# Tuning a nanobody against a Death on curing protein

The target is a Death on curing protein from Carnobacteriaceae, or possibly one domain of it.

Target sequence: MIHYLTEKELVAINYTLIKQISPTEDFGVKDPSALKAVVAQPRQNTFGAELYPTIYDKAAILFEMIINKHCFYNGNKRTAVMGLYVFLRKNKIQLVVSNKEIADYSVHVAVQKGKHRLTNEEIAKWIEINSQKIK

Starting nanobody: EVQLVESGGGLVQAGGSLRLSCAASGFSVGDWINYWYRQAPGKEREWVAAIKRTGSTFYADSVKGRFTISRDNSKNTVYLQMNSLKPEDTAVYYCNVVELIDIDHYRRYWGQGTQVTVSS

Folding the sequences together gives this model.
């Protein structure tokens, strides 16, 4: 049974991060439709087959969409990083990377545009290589 | 204040090699994310290679195994070693750096580019 993040959980993560790190920045949901889509995408199903069949495929699309859909006024990459950790943790997986490594990777995901964007497969492989199962 | 100057481009026959250099000033190359991009005539600019602050490297599929990005912090210079060149590698190659102010705020800086032409 796969445990997914909710809209409320992502909003709470964003508020906590902005309040702690950048209390003068605007916080909150900039695009509610984007937030709804981000939360729904990992469980999308087409013709009876999941679009994102593995936990790492699901983690990757969640991470990429939080970064690129700009659901929040501020802290989208930080929220994506924390959301990724929480999603994996809820599914008994620990992401094991330095803060510098994950920060650089999230920026790498964000700066690639158009047909040159990282594929879900590439992001999922990166997440899997840097993860360990818990218990 | 930030300046990036590419050099090392030129005309080369297919199968040949070139080494591009990006001399940086106004920052330390080890403190930012460094990229090489290229733009062929009539095409959009595309990324080619990246070296992260940690030293980890990434490559576009079209250049994997042929190109190597590296940096020399003492010379404040980033390199692109290009081997087994093909006519489709013909492009203006740009040095690009990404300054992380923090994870959510970044700036990009570009060099003027250096022409690489690969004849068949």
């Amino acid at each position: 049974m796969i445990h997914y993040l909710t809209e409320k959980e992502l909003v709470a993560i964003n508020y906590t991060l902005i309040k702690q790190i950048s209390p003068t920045e605007d916080f909150g949901v900039k695009d509610p439709s984007a937030l709804k889509a981000v939360v729904a995408q990992p469980r999308q199903n087409t013709f009876g087959a999941e679009l994102y069949p593995t936990i790492y495929d699901k983690a990757a699309i969640l991470f990429e969409m939080i970064i690129n859909k700009h659901c929040f006024y501020n802290g989208n990459k930080r929220t994506a990083v924390m959301g990724l950790y929480v999603f994996l943790r809820k599914n008994k997986i620990q992401l094991v990377v330095s803060n510098k490594e994950i920060a650089d990777y999230s920026v790498h995901v964000a700066v690639q545009k158009g047909k040159h964007r990282l594929t879900n497969e590439e992001i999922a492989k990166w997440i899997e290589i840097n993860s360990q199962k818990i218990k | 204040e930030v300046q990036l100057v590419e050099s090392g481009g030129g005309l080369v026959q297919a199968g040949g090699s070139l080494r591009l250099s990006c001399a940086a000033s106004g920052f330390s190359v080890g403190d930012w994310i460094n990229y090489w991009y290229r733009q062929a005539p009539g095409k959009e600019r595309e990324w080619v290679a990246a070296i992260k602050r940690t030293g980890s490297t990434f490559y576009a599929d079209s250049v994997k195994g042929r190109f190597t990005i590296s940096r020399d912090n003492s010379k404040n210079t980033v390199y692109l070693q290009m081997n087994s060149l093909k006519p489709e590698d013909t492009a203006v190659y740009y040095c690009n750096v990404v300054e992380l102010i923090d994870i959510d705020h970044y700036r990009r800086y570009w060099g003027q580019g250096t022409q690489v032409t690969v004849s068949s």

The site is mostly helical. The binder's CDR1 and CDR2 lie against the target's stretch from Lys100 to Val111, CDR3 reaches target Gly75 to Arg78, and the framework meets target Gln112 and His116. Numbering is sequential along each chain, with no antibody scheme applied.

All structures and outcomes here are computed, not measured in an assay. Each step makes substitutions in the binder and compares the variant with the incumbent, the best design so far.

## The CDR loops and the target's helices

Step 1 sets Arg53Ala with Asp102Ser against the starting design, and the predicted advantage goes to the incumbent by a wide margin. Arg53 in CDR2 forms a salt bridge with target Asp104 and packs against target Lys100, while Asp102 in CDR3 pairs with target Arg78. The variant has no reliable pose. Both charge pairs are removed together, so neither can be singled out.

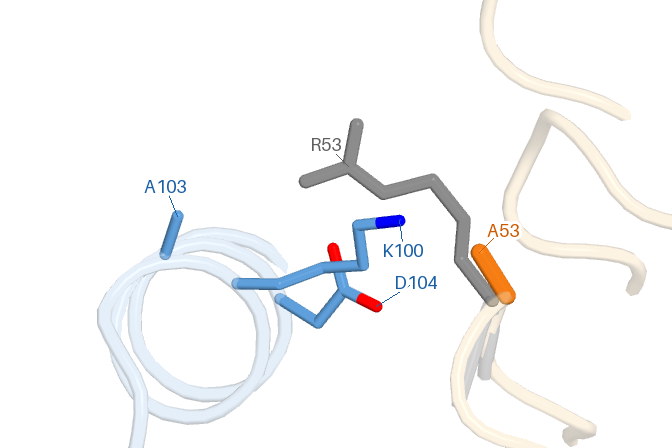
Arg53Ala, overlaid on the earlier pose near target Lys100 and Asp104, with the old side chain gray, the new one orange and target residues blue. In every panel, a dashed line is a polar contact in that particular model; the discussion ignores those that don't recur across predictions.

In the Ile103Gln variant of step 2, predicted recognition of the target is poorer. Ile103 in CDR3 rests against target Lys77, Arg78 and Ala103, and its backbone hydrogen-bonds to that lysine. Glutamine's placement is uncertain, but a polar amide probably suits the hydrocarbon stems of these side chains less well.

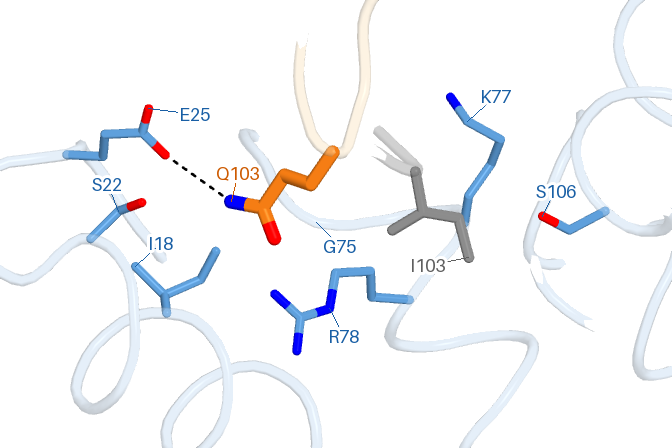
Ile103Gln among target Glu25, Lys77, Arg78 and Ser106.

Step 3 assesses Arg53His with Ile103Tyr, and the binder is predicted to underperform the incumbent badly. No dependable pose emerges. Histidine is short and mostly neutral, a poor stand-in for the salt bridge to target Asp104, and tyrosine may be too bulky beside target Lys77 and Arg78.

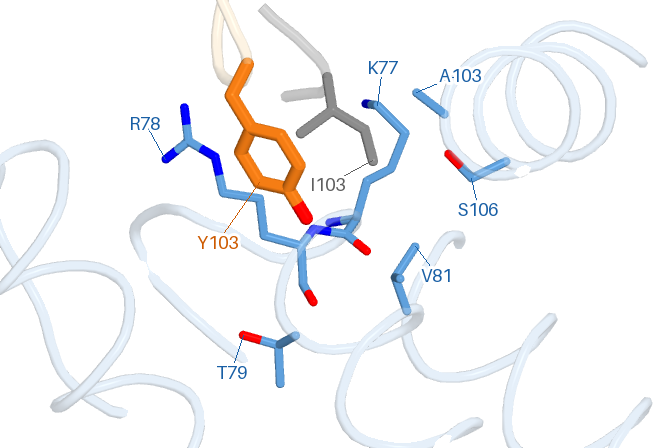
Ile103Tyr, overlaid on the earlier pose near target Lys77, Arg78 and Ala103.

Step 4 turns to Ile33Lys with Arg53Lys, which greatly hurts modelled binding. Ile33 in CDR1 lies against target Asp104 and Val107, so lysine brings charge to a partly nonpolar spot. At position 53 it keeps the charge but loses arginine's broad hydrogen-bonding group. With the pose unresolved, either could be responsible.

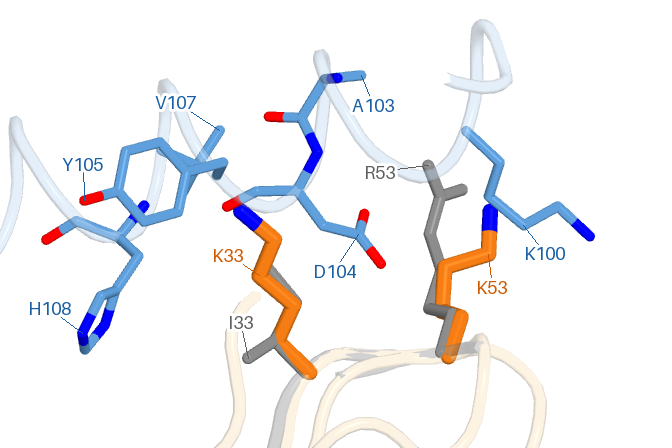
Ile33Lys and Arg53Lys, overlaid on the earlier pose near target Lys100, Asp104 and Val107.

Bearing Ile33Val and Arg108Met in step 5, the binder is expected to bind less strongly. Valine shortens the side chain facing target Val107, and methionine replaces a CDR3 arginine that leans on target Val111. Either might loosen the packing, though the variant's contacts are uncertain.

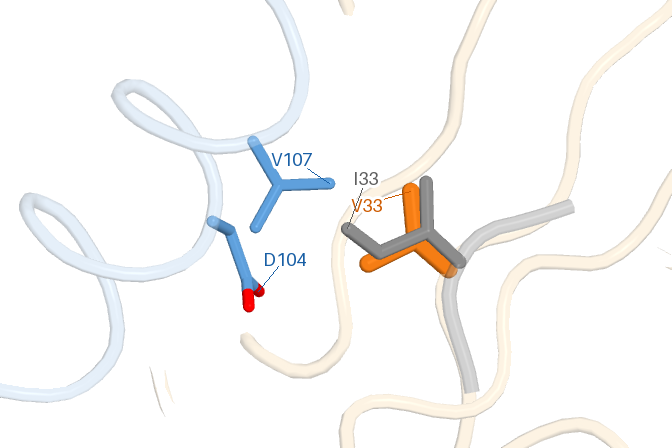
Ile33Val beside target Asp104 and Val107.

## CDR3 around target Lys77

In step 6, Asp104Lys with His105Arg is predicted to weaken binding. The binder's Asp104 hydrogen-bonds to the backbone of target Asn76, Lys77 and Arg78 and forms a salt bridge with that arginine, whereas His105 only grazes target Glu25. A helix's first turn exposes backbone NH groups that welcome a carboxylate. Added positive charge probably suits this basic spot poorly, and no reliable pose is found.

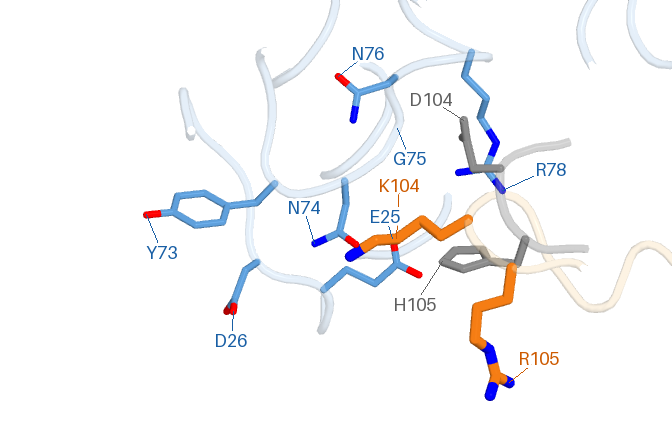
Asp104Lys and His105Arg, overlaid on the earlier pose near target Glu25, Asn76 and Arg78.

Step 7 sets Tyr106His against the incumbent, and the prediction is a tie. Tyrosine touches target Lys77 and Val111, while the smaller ring keeps only the valine. The lysine contact appears dispensable, and the starting design stays.

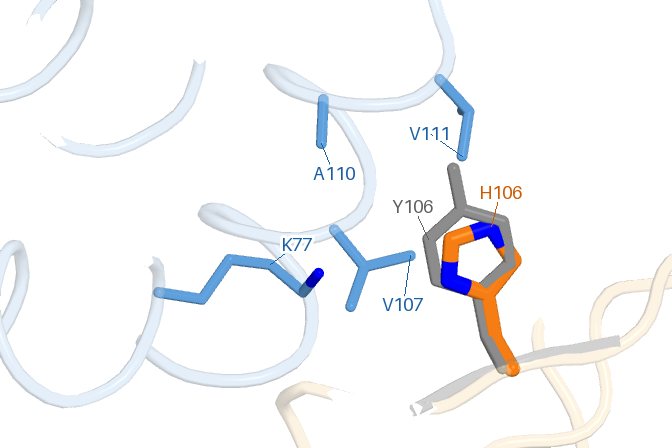
Tyr106His near target Lys77 and Val111.

## Across the breadth of the site

In the Phe58Gly variant of step 8, predicted recognition improves. Phe58 in CDR2 sits against target Tyr105, His108 and Trp126. Glycine makes no lasting contact, and the binder's Lys52 also loses its salt bridge to target Glu101. These losses do not explain the gain. Gly58 is carried into the new incumbent.

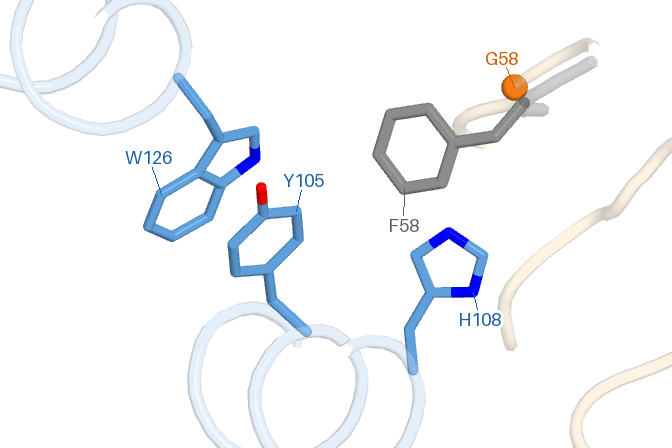
Phe58Gly opposite target Tyr105, His108 and Trp126.

Step 9 assesses Leu100Tyr, and the binder is predicted to fall far short of the incumbent. Leu100 in CDR3 makes a hydrophobic contact with target Val107. The tyrosine variant cannot be placed with confidence, perhaps because a long, rigid ring does not fit against the helix.

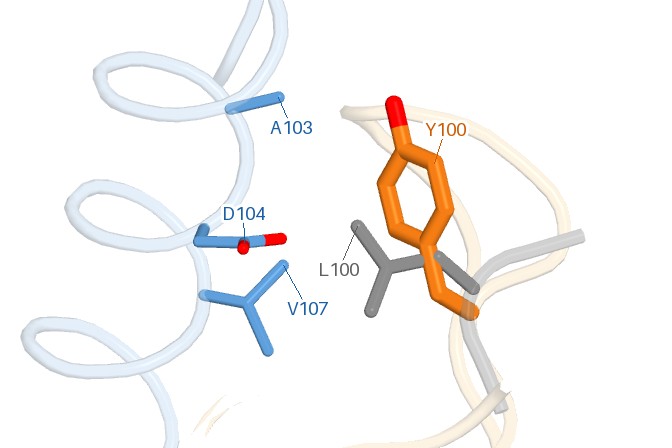
Leu100Tyr near target Ala103, Asp104 and Val107.

Step 10 brings Asp104Thr, which sharply hurts computed binding and leaves the pose uncertain. Threonine has no negative charge for target Arg78, and its hydroxyl is unlikely to reproduce aspartate's hydrogen bonds to the neighboring backbone. Made alone, this substitution points to the value of the carboxylate.

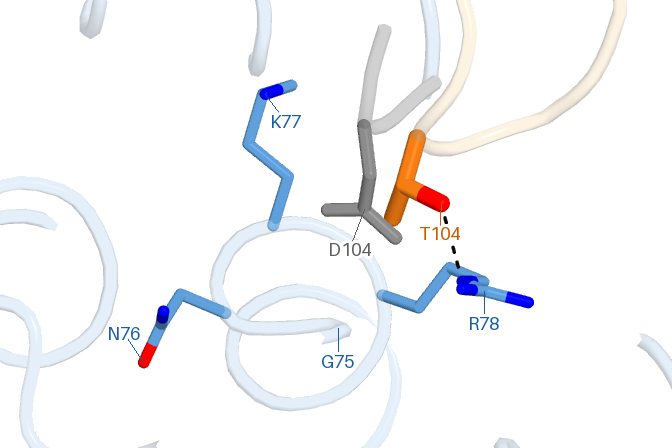
Asp104Thr at target Gly75, Asn76, Lys77 and Arg78.

Bearing Ile33Phe and Arg53Tyr in step 11, the binder is expected to bind far less strongly. Both original residues touch target Asp104. Aromatic rings could crowd that spot, and tyrosine cannot replace the salt bridge, although no trustworthy pose confirms either idea.

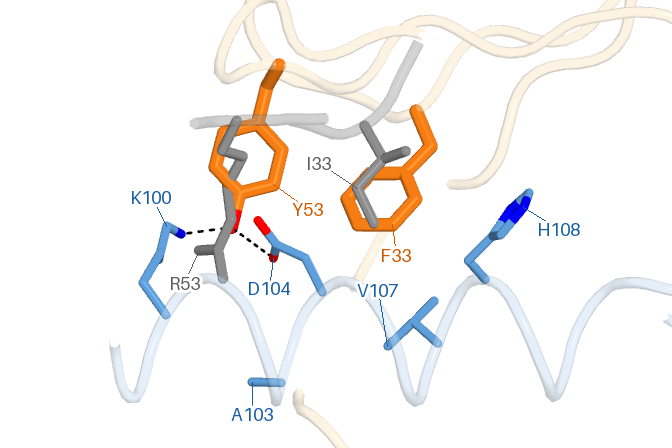
Arg53Tyr and Ile33Phe around target Lys100, Asp104 and Val107.

In step 12, Thr54Tyr is predicted to weaken binding greatly. This CDR2 threonine nestles against target Lys100 and Glu101. The variant has no well-defined pose, which may mean the loop lies too close to the helix for a large ring.

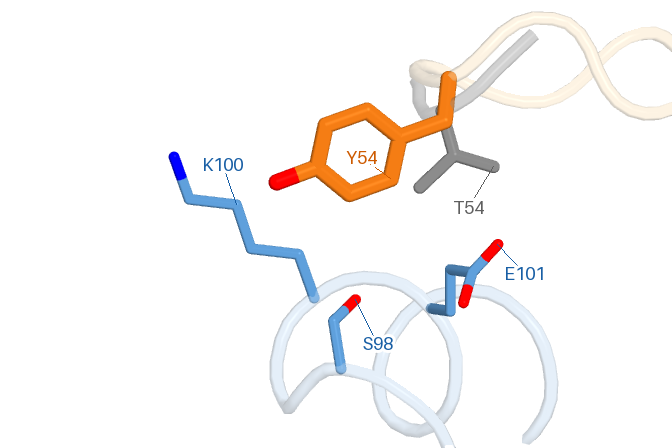
Thr54Tyr beside target Ser98, Lys100 and Glu101.

Step 13 sets Tyr35Arg with Asp102Glu against the incumbent, which keeps a large predicted advantage. Tyr35 in CDR1 hydrogen-bonds to target His108 and packs against it and target Val111. Arginine trades that ring for a flexible charge, while glutamate lengthens the acid paired with target Arg78. The pose is unreliable, and the effects cannot be separated.

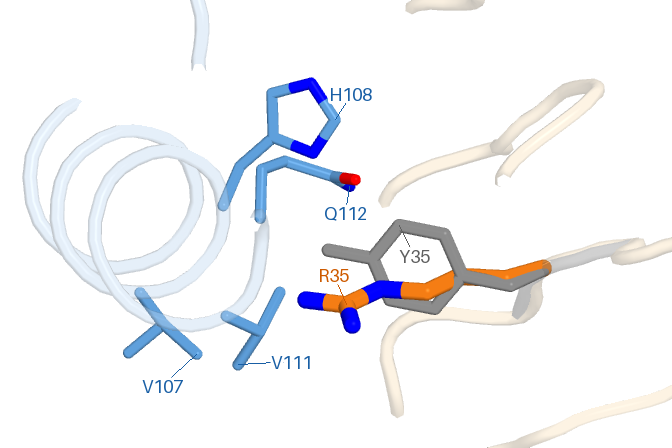
Tyr35Arg, overlaid on the earlier pose near target His108, Val111 and Gln112.

In the Ile33Val variant of step 14, predicted recognition is much poorer. Unlike step 5, this isolates the substitution, now alongside Gly58. Removing just a methylene group leaves no dependable pose, suggesting a close fit between isoleucine and target Asp104 and Val107.

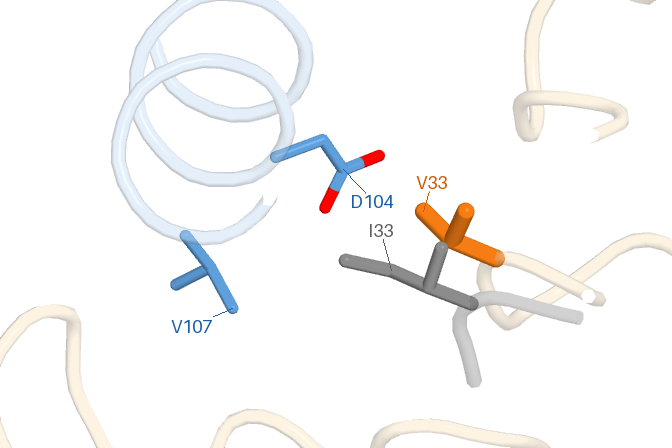
Ile33Val facing target Asp104 and Val107.

## The CDR3 and CDR2 flanks

Step 15 assesses His105Arg with Tyr106Glu, and the binder is predicted to underperform the incumbent. His105 skims target Glu25 and Arg78, and arginine finds no stable partner. Glu106 gains a salt bridge to target Lys77 but gives up tyrosine's packing on target Val107 and Val111. Elsewhere, the binder's Glu46 pairs with target Lys115, and its Asp104 stops packing on target Lys77. The new charge pairs apparently fail to repay the lost packing.

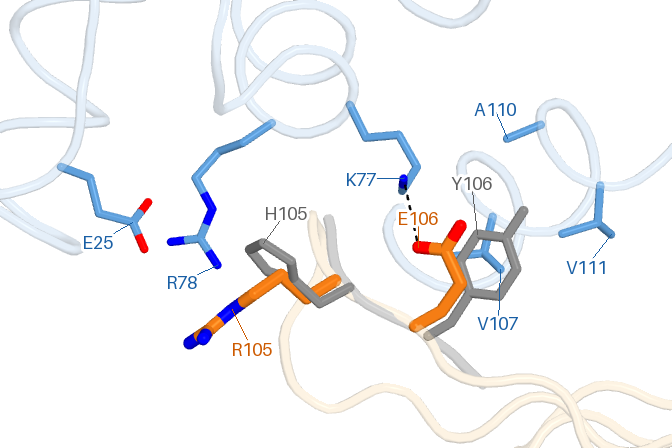
Tyr106Glu and His105Arg near target Glu25, Lys77, Val107 and Val111.

Step 16 takes up Lys52Phe with Asp104Glu, which greatly helps modelled binding. Lys52 in CDR2, without its salt bridge since step 8, touches target Asp104 and His108, and phenylalanine offers them a flat, uncharged face. Glu104 keeps the hydrogen bonds to the target backbone, while its salt bridge moves from target Arg78 to Lys77.

The binder's Tyr35 and Tyr37 gain hydrogen bonds to target Gln112, and its Trp47 reaches target Leu118, although Ile103 loses its backbone hydrogen bond. The whole binder may be settling differently. Neither substitution can take sole credit, and both enter the incumbent.

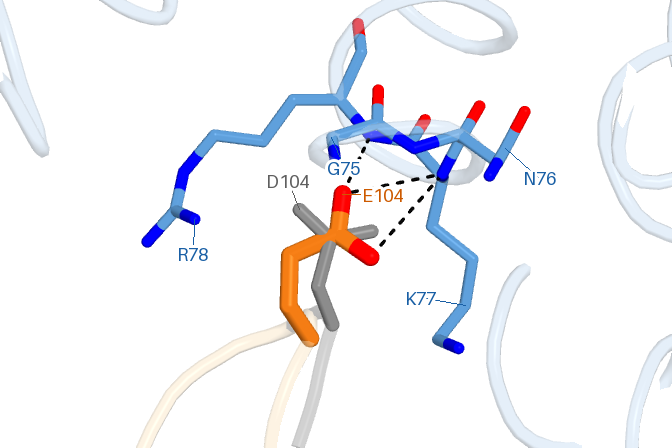
Asp104Glu at target Gly75, Asn76, Lys77 and Arg78.

Bearing Gly58Phe and Tyr106His in step 17, the binder is expected to bind more strongly. The restored Phe58 meets target Tyr105 and Trp126, where glycine had no lasting contact. His106 keeps target Val111 but releases Val107. Meanwhile Phe52 extends to target Glu101 and Tyr105, and Thr54 hydrogen-bonds to that glutamate.

Since removing Phe58 helped when position 52 was lysine, its value may depend on its neighbor. His106, neutral earlier, could also contribute in this setting. Both are carried forward.

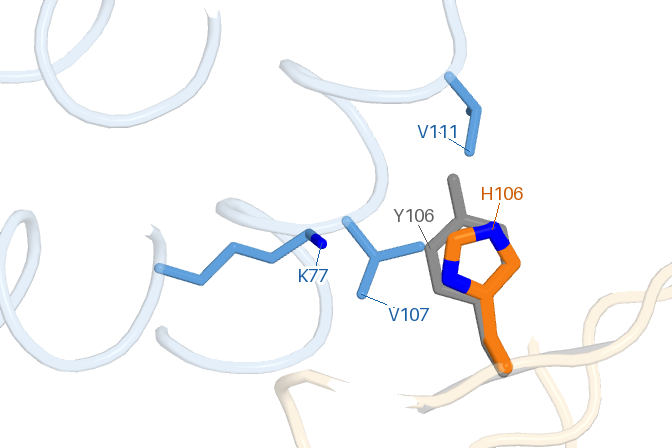
Tyr106His near target Lys77, Val107 and Val111.

In step 18, Phe52Lys with Glu104Tyr is predicted to weaken binding greatly, leaving no reliable pose. The variant loses the ring spanning target Glu101, Asp104, Tyr105 and His108, along with the carboxylate holding the backbone of target Asn76 to Arg78. Either loss could matter.

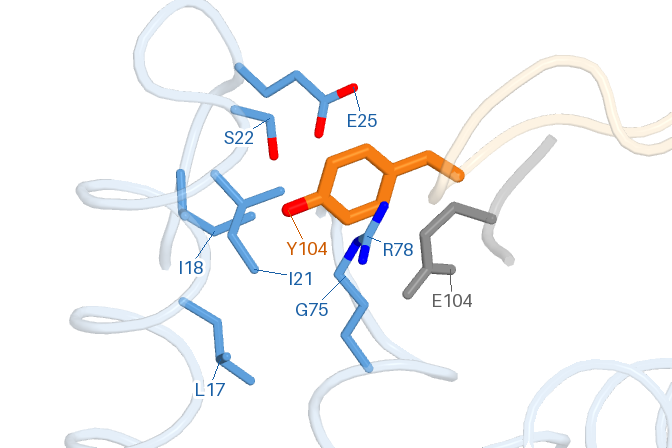
Glu104Tyr, overlaid on the earlier pose near target Glu25, Gly75 and Arg78.

## What this target wants

The best design comes from step 17 and differs from the start by Lys52Phe, Asp104Glu and Tyr106His. Its modelled interface is confident, and its predicted binding is far better than the starting design's.

Final nanobody: EVQLVESGGGLVQAGGSLRLSCAASGFSVGDWINYWYRQAPGKEREWVAAIFRTGSTFYADSVKGRFTISRDNSKNTVYLQMNSLKPEDTAVYYCNVVELIDIEHHRRYWGQGTQVTVSS

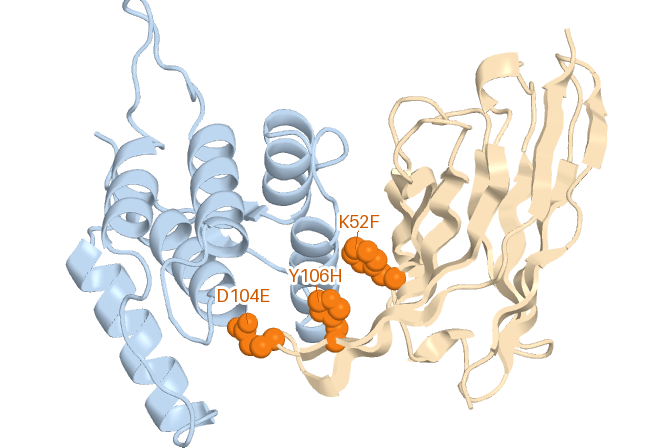
The final complex, with the target pale blue, the binder pale orange and side chains that differ from the start as orange spheres.

The predictions favor an acid at binder position 104, facing the backbone of target Asn76 to Arg78. The best design's glutamate holds that backbone without a salt bridge. They also favor closely fitted aliphatic side chains at Ile33, Leu100 and Ile103, and a compact Thr54. Phe52 and Phe58 are favored together around target Tyr105, while position 106 accepts either tyrosine or histidine against target Val111.

Arg53, Asp102 and Tyr35 look worth keeping for their contacts with target Asp104, Arg78 and His108, respectively, though none is ever changed alone. The framework's Tyr37 and Trp47 extend the interface to target Gln112, but are untested.

The predictions disfavor large rings at binder positions 54 and 100, shortening Ile33, making position 103 polar, removing the acid at 104, and trading nonpolar packing for extra salt bridges.